# Fitting an antibody Fv to an acyl carrier protein

How can one binder suit a surface that mixes oily side chains with charges of both signs? Covering a nonpolar patch is usually favorable, but covering a charge strips away water that the binder must compensate for. An antibody Fv faces this problem on the acyl carrier protein from Paenibacillus.

Target sequence: MEIDERIKPCITGIFRHRIEVDEQTNLLKVGVDSINFIRIVVALEEEFDIEIMDAAVKLDNFTSLPRIRSLIAGYLEQRGAGNE

Starting design: VH: EVQLQESGPSLVKPSQTLSLTCSVTGDSSRKEAWSWIRKFPGNKLEYMGYILYRGITDYHPSLKSRISITRDTSKNQHYLQLSSVTTEDTATYYCANLQDDYWGEGTLVTVSA VL: DIVLTQSPATLSVTPGDSVSLSCRASQSVGYSLHWYQQKSHESPRLLIKYASERMSGIPSRFSGSGSGTDFTLSINSVETEDFGMYFCQQSLQSPLTFGGGTKLEIK

Folding the sequences together gives this model.
């Protein structure tokens, strides 16, 4: 299963122009910033049917594909146990 | 479309808490962040902070000890509180959604004895 | 904090002139630089987002360029409704910051 292929549209879909995202892409340099990163969070929550915890909603967690992948994988492993 | 309106007292005494309300009308179901910005005499703009759709806040470091931004989602309102004000806090205060460029009309708050 | 320095502070022109307004950042902001117009007694209005993306309804005589630390707002053939204040604003990192503004006024 290719989790990255589900993550990438959540990132690229917030832009009006095409961007490429790979393992090495610094998302801050392509235009993710303190204003627009929350749209990525919302898109990821909808795509994966999860609720990302408030403490994880920080720009630093959304600056690269590997960071986003790691965050999402962790929530998918825990989705049935942690929601109160 | 979305409309924002600031409300609150126009005159506050030094050392008191400045309290403002931003009322949001129109279709705001997809708006994720609500900001407070102020404009000082002399046309200087300062970002104060925002509150996200789940209540998460970000504050300007210089204001962090005095600022609180909160919300009431059932009333579609968010609130600014700034404690221990001085005359240097005299400004026009705006609420805004910077993501989609919605701004309130602004409200002048004067801090004076 | 990222400091944005706008120049000139005041720009006096005749309608029909073409002008350029400068914004320089104290450190790179990538493309996360925006231009606002504010006329007397009005709220700010976003003209250009992310360095060069003109907002819907903004006349094509407005354009933005630059990246990193040096940014320019260009107005081709200034019209009388264009006079007012212009601010740049960075959104790369918190705290969000504004430039000191450029006043565009009639000569």
């Amino acid at each position: 299963m290719e989790i990255d292929e589900r993550i990438k549209p959540c990132i690229t879909g917030i832009f009006r122009h095409r961007i490429e995202v790979d393992e090495q892409t610094n998302l801050l340099k392509v235009g993710v910033d303190s204003i627009n990163f929350i749209r990525i969070v919302v898109a990821l929550e909808e795509e994966f049917d999860i609720e990302i915890m408030d403490a994880a909603v920080k720009l630093d967690n959304f600056t690269s594909l590997p960071r986003i992948r790691s965050l999402i994988a962790g929530y998918l492993e825990q989705r049935g146990a942690g929601n109160e | 479309e979305v409309q924002l309106q600031e409300s609150g007292p126009s005159l506050v005494k030094p050392s008191q808490t400045l309290s403002l309300t931003c009322s949001v009308t129109g279709d705001s179901s997809r708006k994720e962040a609500w900001s407070w910005i102020r404009k000082f005499p002399g046309n200087k703009l300062e970002y104060m902070g925002y509150i996200l759709y789940r209540g998460i806040t970000d504050y300007h470091p210089s204001l962090k000890s005095r600022i609180s931004i909160t919300r009431d989602t059932s009333k579609n309102q968010h609130y600014l509180q700034l404690s221990s004000v001085t005359t240097e806090d005299t400004a026009t205060y705006y609420c805004a959604n910077l993501q989609d460029d919605y701004w309130g009309e602004g409200t002048l708050v004067t801090v004076s004895a | 904090d990222i400091v944005l320095t706008q120049s000139p502070a005041t720009l006096s022109v005749t309608p029909g002139d073409s002008v350029s307004l400068s914004c320089r950042a104290s450190q790179s902001v990538g493309y996360s630089l925006h231009w606002y117009q504010q006329k007397s007694h009005e709220s700010p209005r976003l003209l250009i987002k992310y360095a060069s993306e003109r907002m819907s309804g903004i006349p094509s005589r407005f354009s933005g360029s630059g990246s990193g630390t040096d940014f320019t707002l260009s107005i081709n053939s200034v019209e009388t409704e264009d006079f007012g204040m212009y601010f740049c604003q960075q959104s790369l990192q918190s705290p969000l910051t504004f430039g000191g503004g450029t006043k565009l006024e009639i000569k």

All structures, and all judgments of how a change affects binding, are computed rather than measured. Each candidate is made from and compared with the working design, the best one so far. Binder residues are marked VH or VL, and residues without a chain label belong to the target. Numbering is sequential along each chain.

## VH E32N, VH Q99R and VL L92S

VH Glu32 forms a salt bridge with Arg39, VH Gln99 contacts Ile35 and Arg39, and VL Leu92 contacts Leu28 and Ser34. Do these changes raise, lower or preserve binding?

Result: They lower predicted binding, and the starting design stays. No reliable pose emerges, but removing an acid and adding an arginine near Arg39 may create repulsion.

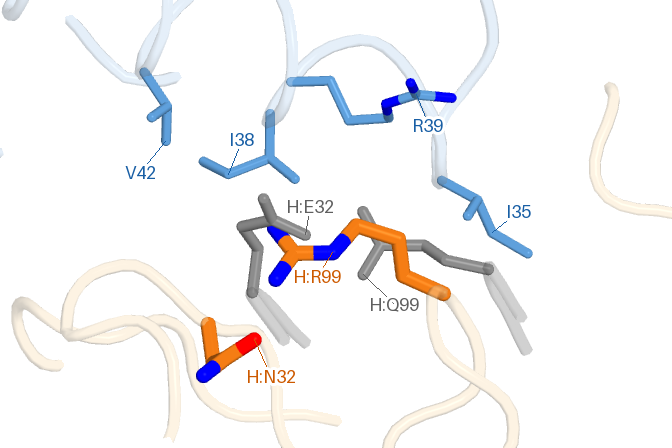
VH Q99R and E32N, with old side chains in gray, new ones in orange, and target Ile35, Ile38, Arg39 and Val42 in blue. The close-ups each come from a single predicted structure, whose polar contacts are dashed; only those that persist from model to model count as bonds in the text.

## VH Y53I, VL Y50S and VL S94V

VH Tyr53 lies against Ile38 and Val42 and hydrogen-bonds to Glu45. VL Tyr50 hydrogen-bonds to Asp33 and Asn36, while VL Ser94 grazes Ser34. Does this candidate hold on as well as before?

Result: Yes, and it is predicted to hold better, becoming the working design. None of the new side chains makes substantial contact, and VL Ser32 lets go of Asp33. Elsewhere, hydrogen bonds form from the VH Arg30 backbone to Arg39 and from VH Tyr50 to the Ser34 backbone. These may help, but no single change can take the credit.

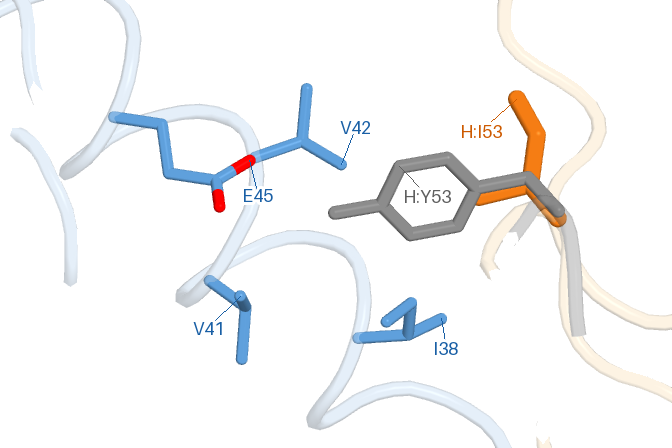
VH Y53I beside target Ile38, Val41, Val42 and Glu45.

## VH D100N

VH Asp100 forms a salt bridge with Arg39. Would its neutral counterpart, asparagine, make a stronger or weaker binder?

Result: Much weaker, by prediction, so the change is dropped. VH Asn100 still hydrogen-bonds to Arg39, but both newly gained hydrogen bonds disappear. Because the side chain's shape hardly alters, the lost charge is the likely cause.

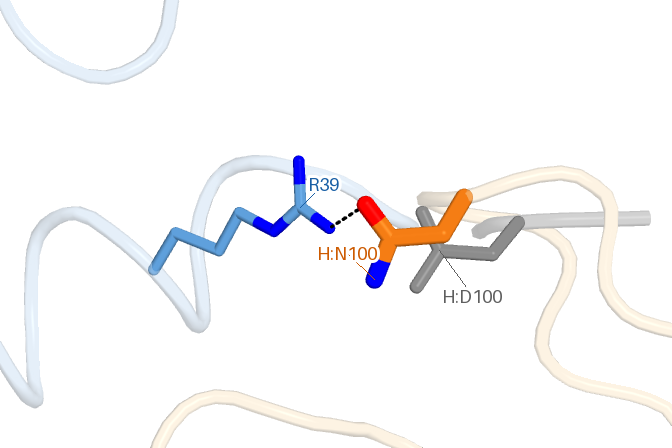
VH D100N beside target Arg39.

## VH E32Q and VH R54I

VH Glu32 pairs with Arg39 and touches Ile38. VH Arg54 forms salt bridges with Glu45 and Asp54 and hydrogen-bonds to the Ile52 backbone. What is the net effect of replacing both?

Result: A large predicted loss in binding, and the candidate is discarded. VH Gln32 finds no lasting partner, and VH Ile54 only brushes the target. Losing salt bridges at two sites probably explains this, though their shares cannot be separated.

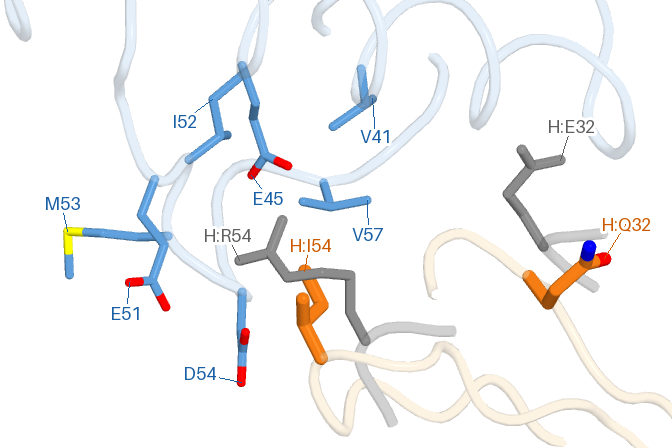
VH R54I and E32Q, with target residues including Glu45, Glu51, Ile52 and Asp54.

## VH Y50F, VL S91N and VL L92Q

VH Tyr50 and the backbones of VL Ser91 and VL Leu92 all hydrogen-bond to Ser34. VL Ser91 also bonds to Asp33, and VL Leu92 rests on Leu28. Is binding raised, lowered or preserved?

Result: Computed binding falls sharply, so the working design stands. The two VL backbone bonds survive, but VH Phe50 touches Ile38 instead of Ser34, VL Asn91 meets Asp33 without a hydrogen bond, and VL Gln92 leaves Leu28. These losses may add up.

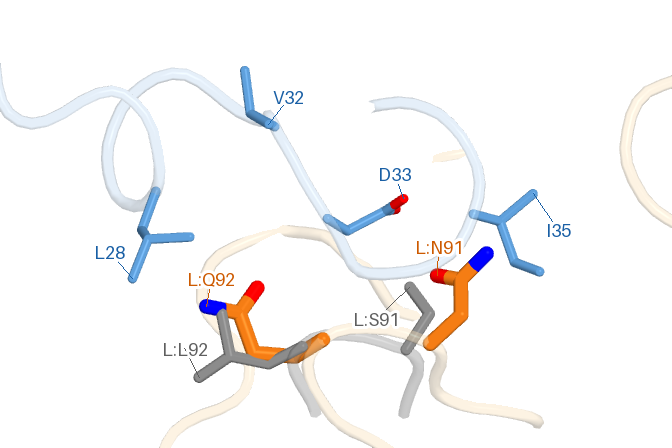
VL S91N and L92Q near target Leu28, Val32, Asp33 and Ile35.

## VH Y50F, VL S91T and VL L92E

The same three binder residues, which contact Leu28, Asp33, Ser34 and Ile35, now become phenylalanine, threonine and glutamate. Does the Fv hold on as well?

Result: No, it is expected to hold far less well and is set aside. The pose is too uncertain to read, although an acid near Asp33 and extra branching at VL 91 could both fit poorly.

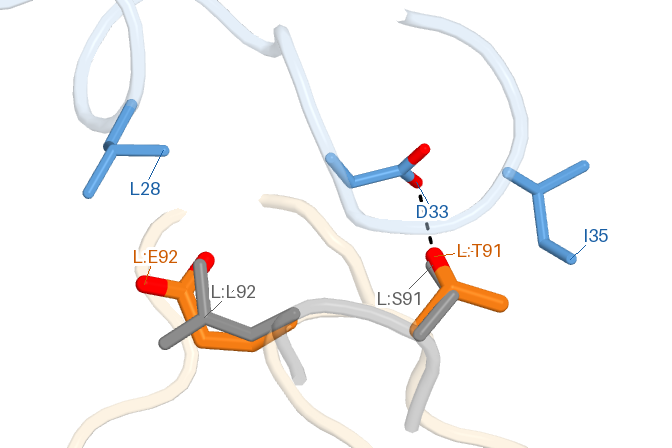
VL S91T and L92E near target Leu28, Asp33 and Ile35.

## VH E32Q, VH Q99R and VL E53T

VH Glu32 pairs with Arg39, VH Gln99 lies against Ile35 and Arg39, and VL Glu53 forms a salt bridge with Arg16. Would you call this candidate stronger or weaker?

Result: Far weaker in the prediction, and it is not kept. There is no dependable pose. All three changes make the binder more positive near target arginines, which is plausibly unfavorable.

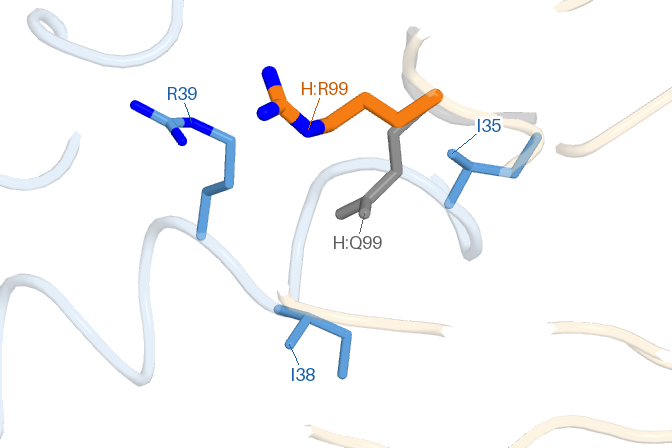
VH Q99R beside target Ile35, Ile38 and Arg39.

## VH E32Q, VH R54I and VL L92A

VH Glu32 pairs with Arg39, VH Arg54 pairs with Glu45 and Asp54, and VL Leu92 covers Leu28. What do these changes do to binding overall?

Result: They bring a large computed loss and are rejected. New contacts cannot be assigned with confidence, but the two VH changes already fare badly together, so VL L92A need not be responsible.

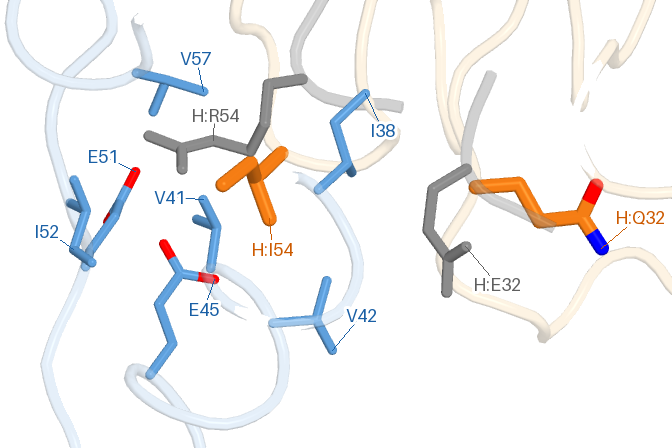
VH R54I and E32Q, with target residues including Ile38, Glu45, Glu51 and Ile52.

## VH E32P, VH I56E and VH L98F

VH Glu32 contacts Ile38 and Arg39, VH Ile56 sits against Asp54 and Val57, and VH Leu98 touches Ile35. Does this combination raise, lower or preserve binding?

Result: It greatly lowers predicted binding and is dropped. Without a trustworthy pose, the possible causes include a lost salt bridge, repulsion from Asp54 and crowding at Ile35.

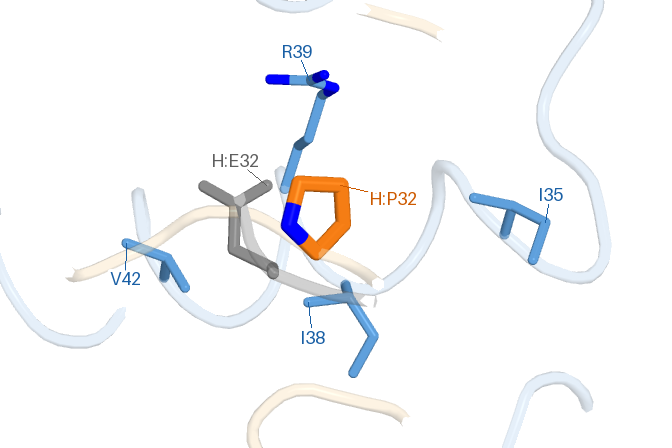
VH E32P near target Ile35, Ile38, Arg39 and Val42.

## VH R30K and VL G30Y

VH Arg30 hydrogen-bonds to Arg39 through its backbone, and VL Gly30 has no persistent contact. Does the candidate grip the target as well as before?

Result: Yes, and far better in the model, so it becomes the working design. VH Lys30 keeps the backbone bond, while VL Tyr30 settles against Leu28 and Lys29. An aromatic ring suits leucine and the hydrocarbon stem of lysine, so the added packing is a plausible reason, though neither change is tested alone.

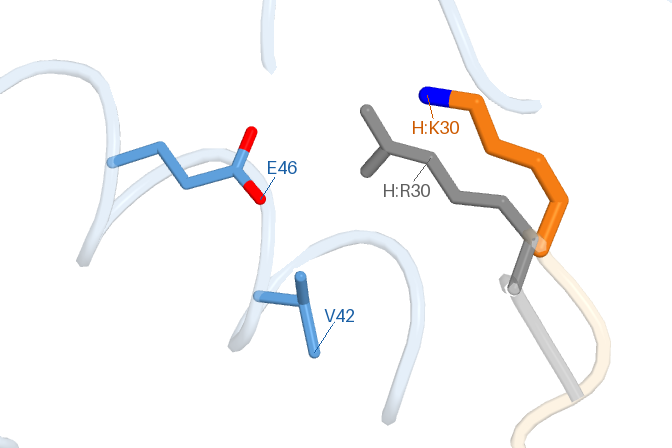
VH R30K near target Val42 and Glu46.

## VH R54G

VH Arg54 engages Glu45, Asp54 and the Ile52 backbone. With glycine here, is the binder stronger or weaker?

Result: Predicted to be weaker, so arginine stays. VH Gly54 scarcely reaches Asp54, the pose shifts, and VH Glu32 loses its salt bridge to Arg39. VH Lys31 picks up Glu45, apparently without making up the difference. This suggests that VH Arg54 helps position the whole Fv.

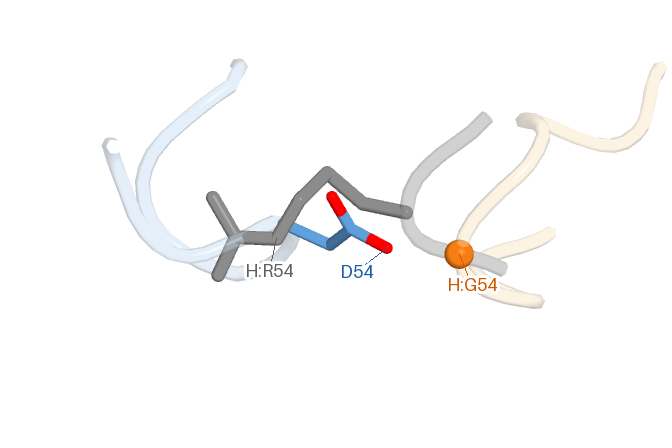
VH R54G beside target Asp54, with the old binder laid onto the new pose.

## VH I53G, VH D100N and VL H34F

VH Ile53 has no consistent contact, VH Asp100 pairs with Arg39, and VL His34 grazes Asp33. What is the net effect on binding?

Result: A predicted loss, leaving the working design unchanged. VH Gly53 and VL Phe34 make little or no contact, and VH Leu98 leaves Ile35. VH Asn100 again reduces a salt bridge to a hydrogen bond, which probably contributes, given its effect alone.

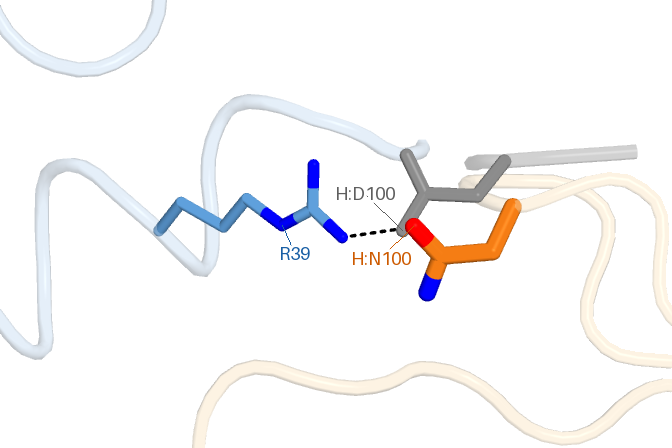
VH D100N with target Arg39.

## VH R54S, VH I56Q and VL S91G

VH Arg54 pairs with Glu45 and Asp54, VH Ile56 rests on Asp54 and Val57, and VL Ser91 contacts Asp33, Ser34 and Ile35. Does binding rise, fall or hold steady?

Result: It is predicted to fall, and the candidate is discarded. VH Ser54 hydrogen-bonds to Asp54, VH Gln56 hardly touches the target, and VL Gly91 bonds only to Ser34. The pose shifts and VH Glu32 loses Arg39, as with VH R54G, so the missing arginine is a likely contributor.

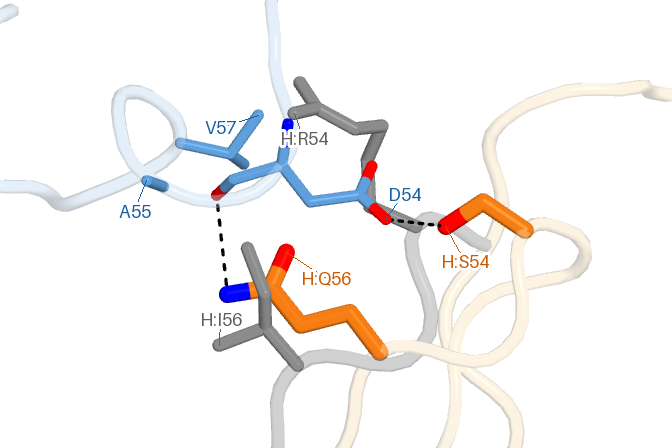
VH R54S and I56Q near target Asp54, Ala55 and Val57, with the old binder laid onto the new pose.

## VL S50Y

VL Ser50 makes no stable contact, and this change restores the starting residue. Does the Fv still hold on as well?

Result: Yes, and predicted binding improves, so the change is carried forward. VL Tyr50 lies against Gly31 and Asp33 and hydrogen-bonds to Asp33 and Asn36, probably because it reaches farther than serine. VH Ile53 also gains contact with Ile38 and Val42. The earlier candidate containing VL Y50S may therefore owe its gain to its other changes.

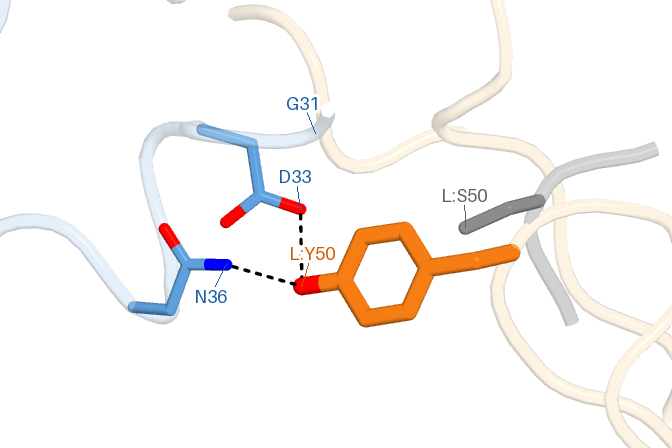
VL S50Y beside target Gly31, Asp33 and Asn36.

## VL Y30E and VL Y50K

VL Tyr30 covers Leu28 and Lys29, and VL Tyr50 contacts Gly31, Asp33 and Asn36. Would these charged replacements make a stronger or weaker binder?

Result: Weaker, as computed, so both tyrosines stay. VL Glu30 does form a salt bridge with Lys29, as does VL Lys50 with Asp33, but the Asn36 bond and the packing by VH Ile53 disappear. The new charge pairs may not repay the cost of shedding water and losing the rings.

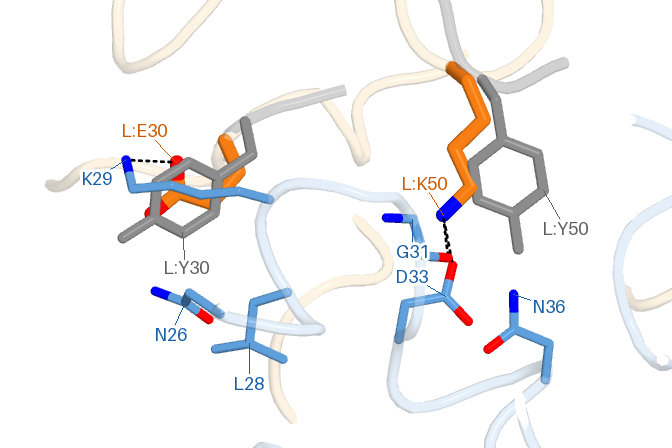
VL Y50K and Y30E, with target residues including Leu28, Lys29, Asp33 and Asn36.

## VH L52M, VH Q99F and VL Y30L

VH Leu52 touches Phe37 and Ile38, VH Gln99 touches Ile35 and Arg39, and VL Tyr30 touches Leu28 and Lys29. What is the overall effect on binding?

Result: A large predicted loss, and the candidate is not kept. VH Met52 loses Phe37, VH Phe99 adds Ile38, and VL Leu30 keeps both partners. The VH Lys30 bond to Arg39 also goes, but these modest differences do not clearly explain so large a drop.

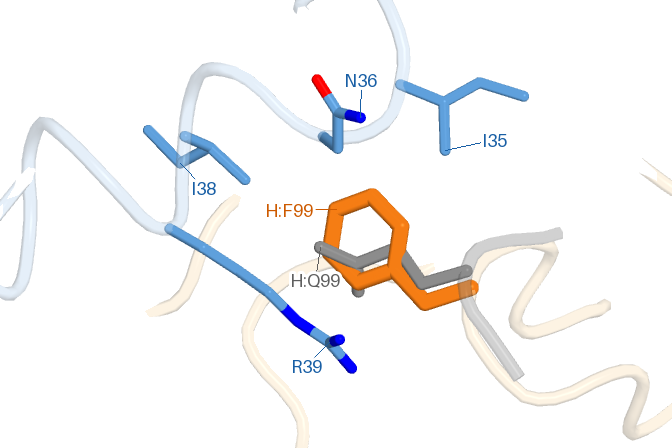
VH Q99F near target Ile35, Asn36, Ile38 and Arg39.

## The final design

The best design overall carries VH R30K, VH Y53I, VL G30Y and VL S94V, with VL Tyr50 restored. It is predicted to bind far better than the starting design, and its interface is modelled with confidence.

Final sequence: VH: EVQLQESGPSLVKPSQTLSLTCSVTGDSSKKEAWSWIRKFPGNKLEYMGYILIRGITDYHPSLKSRISITRDTSKNQHYLQLSSVTTEDTATYYCANLQDDYWGEGTLVTVSA VL: DIVLTQSPATLSVTPGDSVSLSCRASQSVYYSLHWYQQKSHESPRLLIKYASERMSGIPSRFSGSGSGTDFTLSINSVETEDFGMYFCQQSLQVPLTFGGGTKLEIK

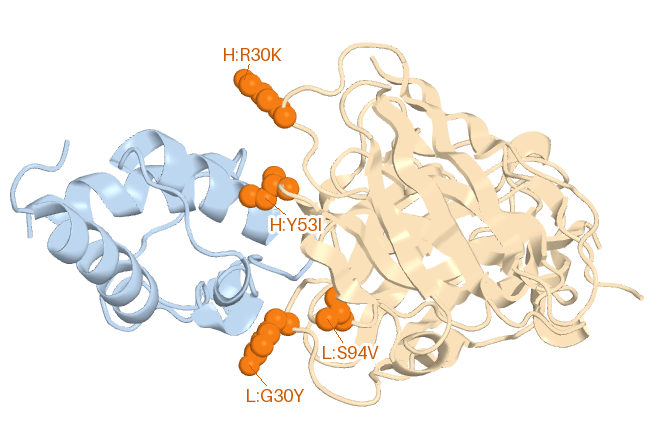
The final complex, with the target in pale blue, the binder in pale orange and side chains that differ from the start as orange spheres.

## What this target wants from a binder

The predictions favor complementary charges at two sites: the acids VH Glu32 and VH Asp100 facing Arg39, and the long, basic VH Arg54 facing Glu45, Glu51 and Asp54. Single changes support VH Asp100 and VH Arg54, whereas the evidence for VH Glu32 comes from combinations.

Around Asp33, Ser34 and Asn36, they favor neutral hydroxyl-bearing side chains: VL Tyr50 most directly, along with VL Ser91 and VH Tyr50. The nonpolar surface suits aromatic or aliphatic partners. VL Tyr30 and VL Leu92 cover Leu28, VH Leu98 and VL Leu96 meet Ile35, VH Leu52 and VH Ile53 share Ile38, and VH Ile56 rests on Val57.

The predictions argue against neutralizing the acids or adding positive charge beside Arg39, replacing VH Arg54 with a shorter uncharged residue, and trading the two VL tyrosines for charged residues, even when new salt bridges form.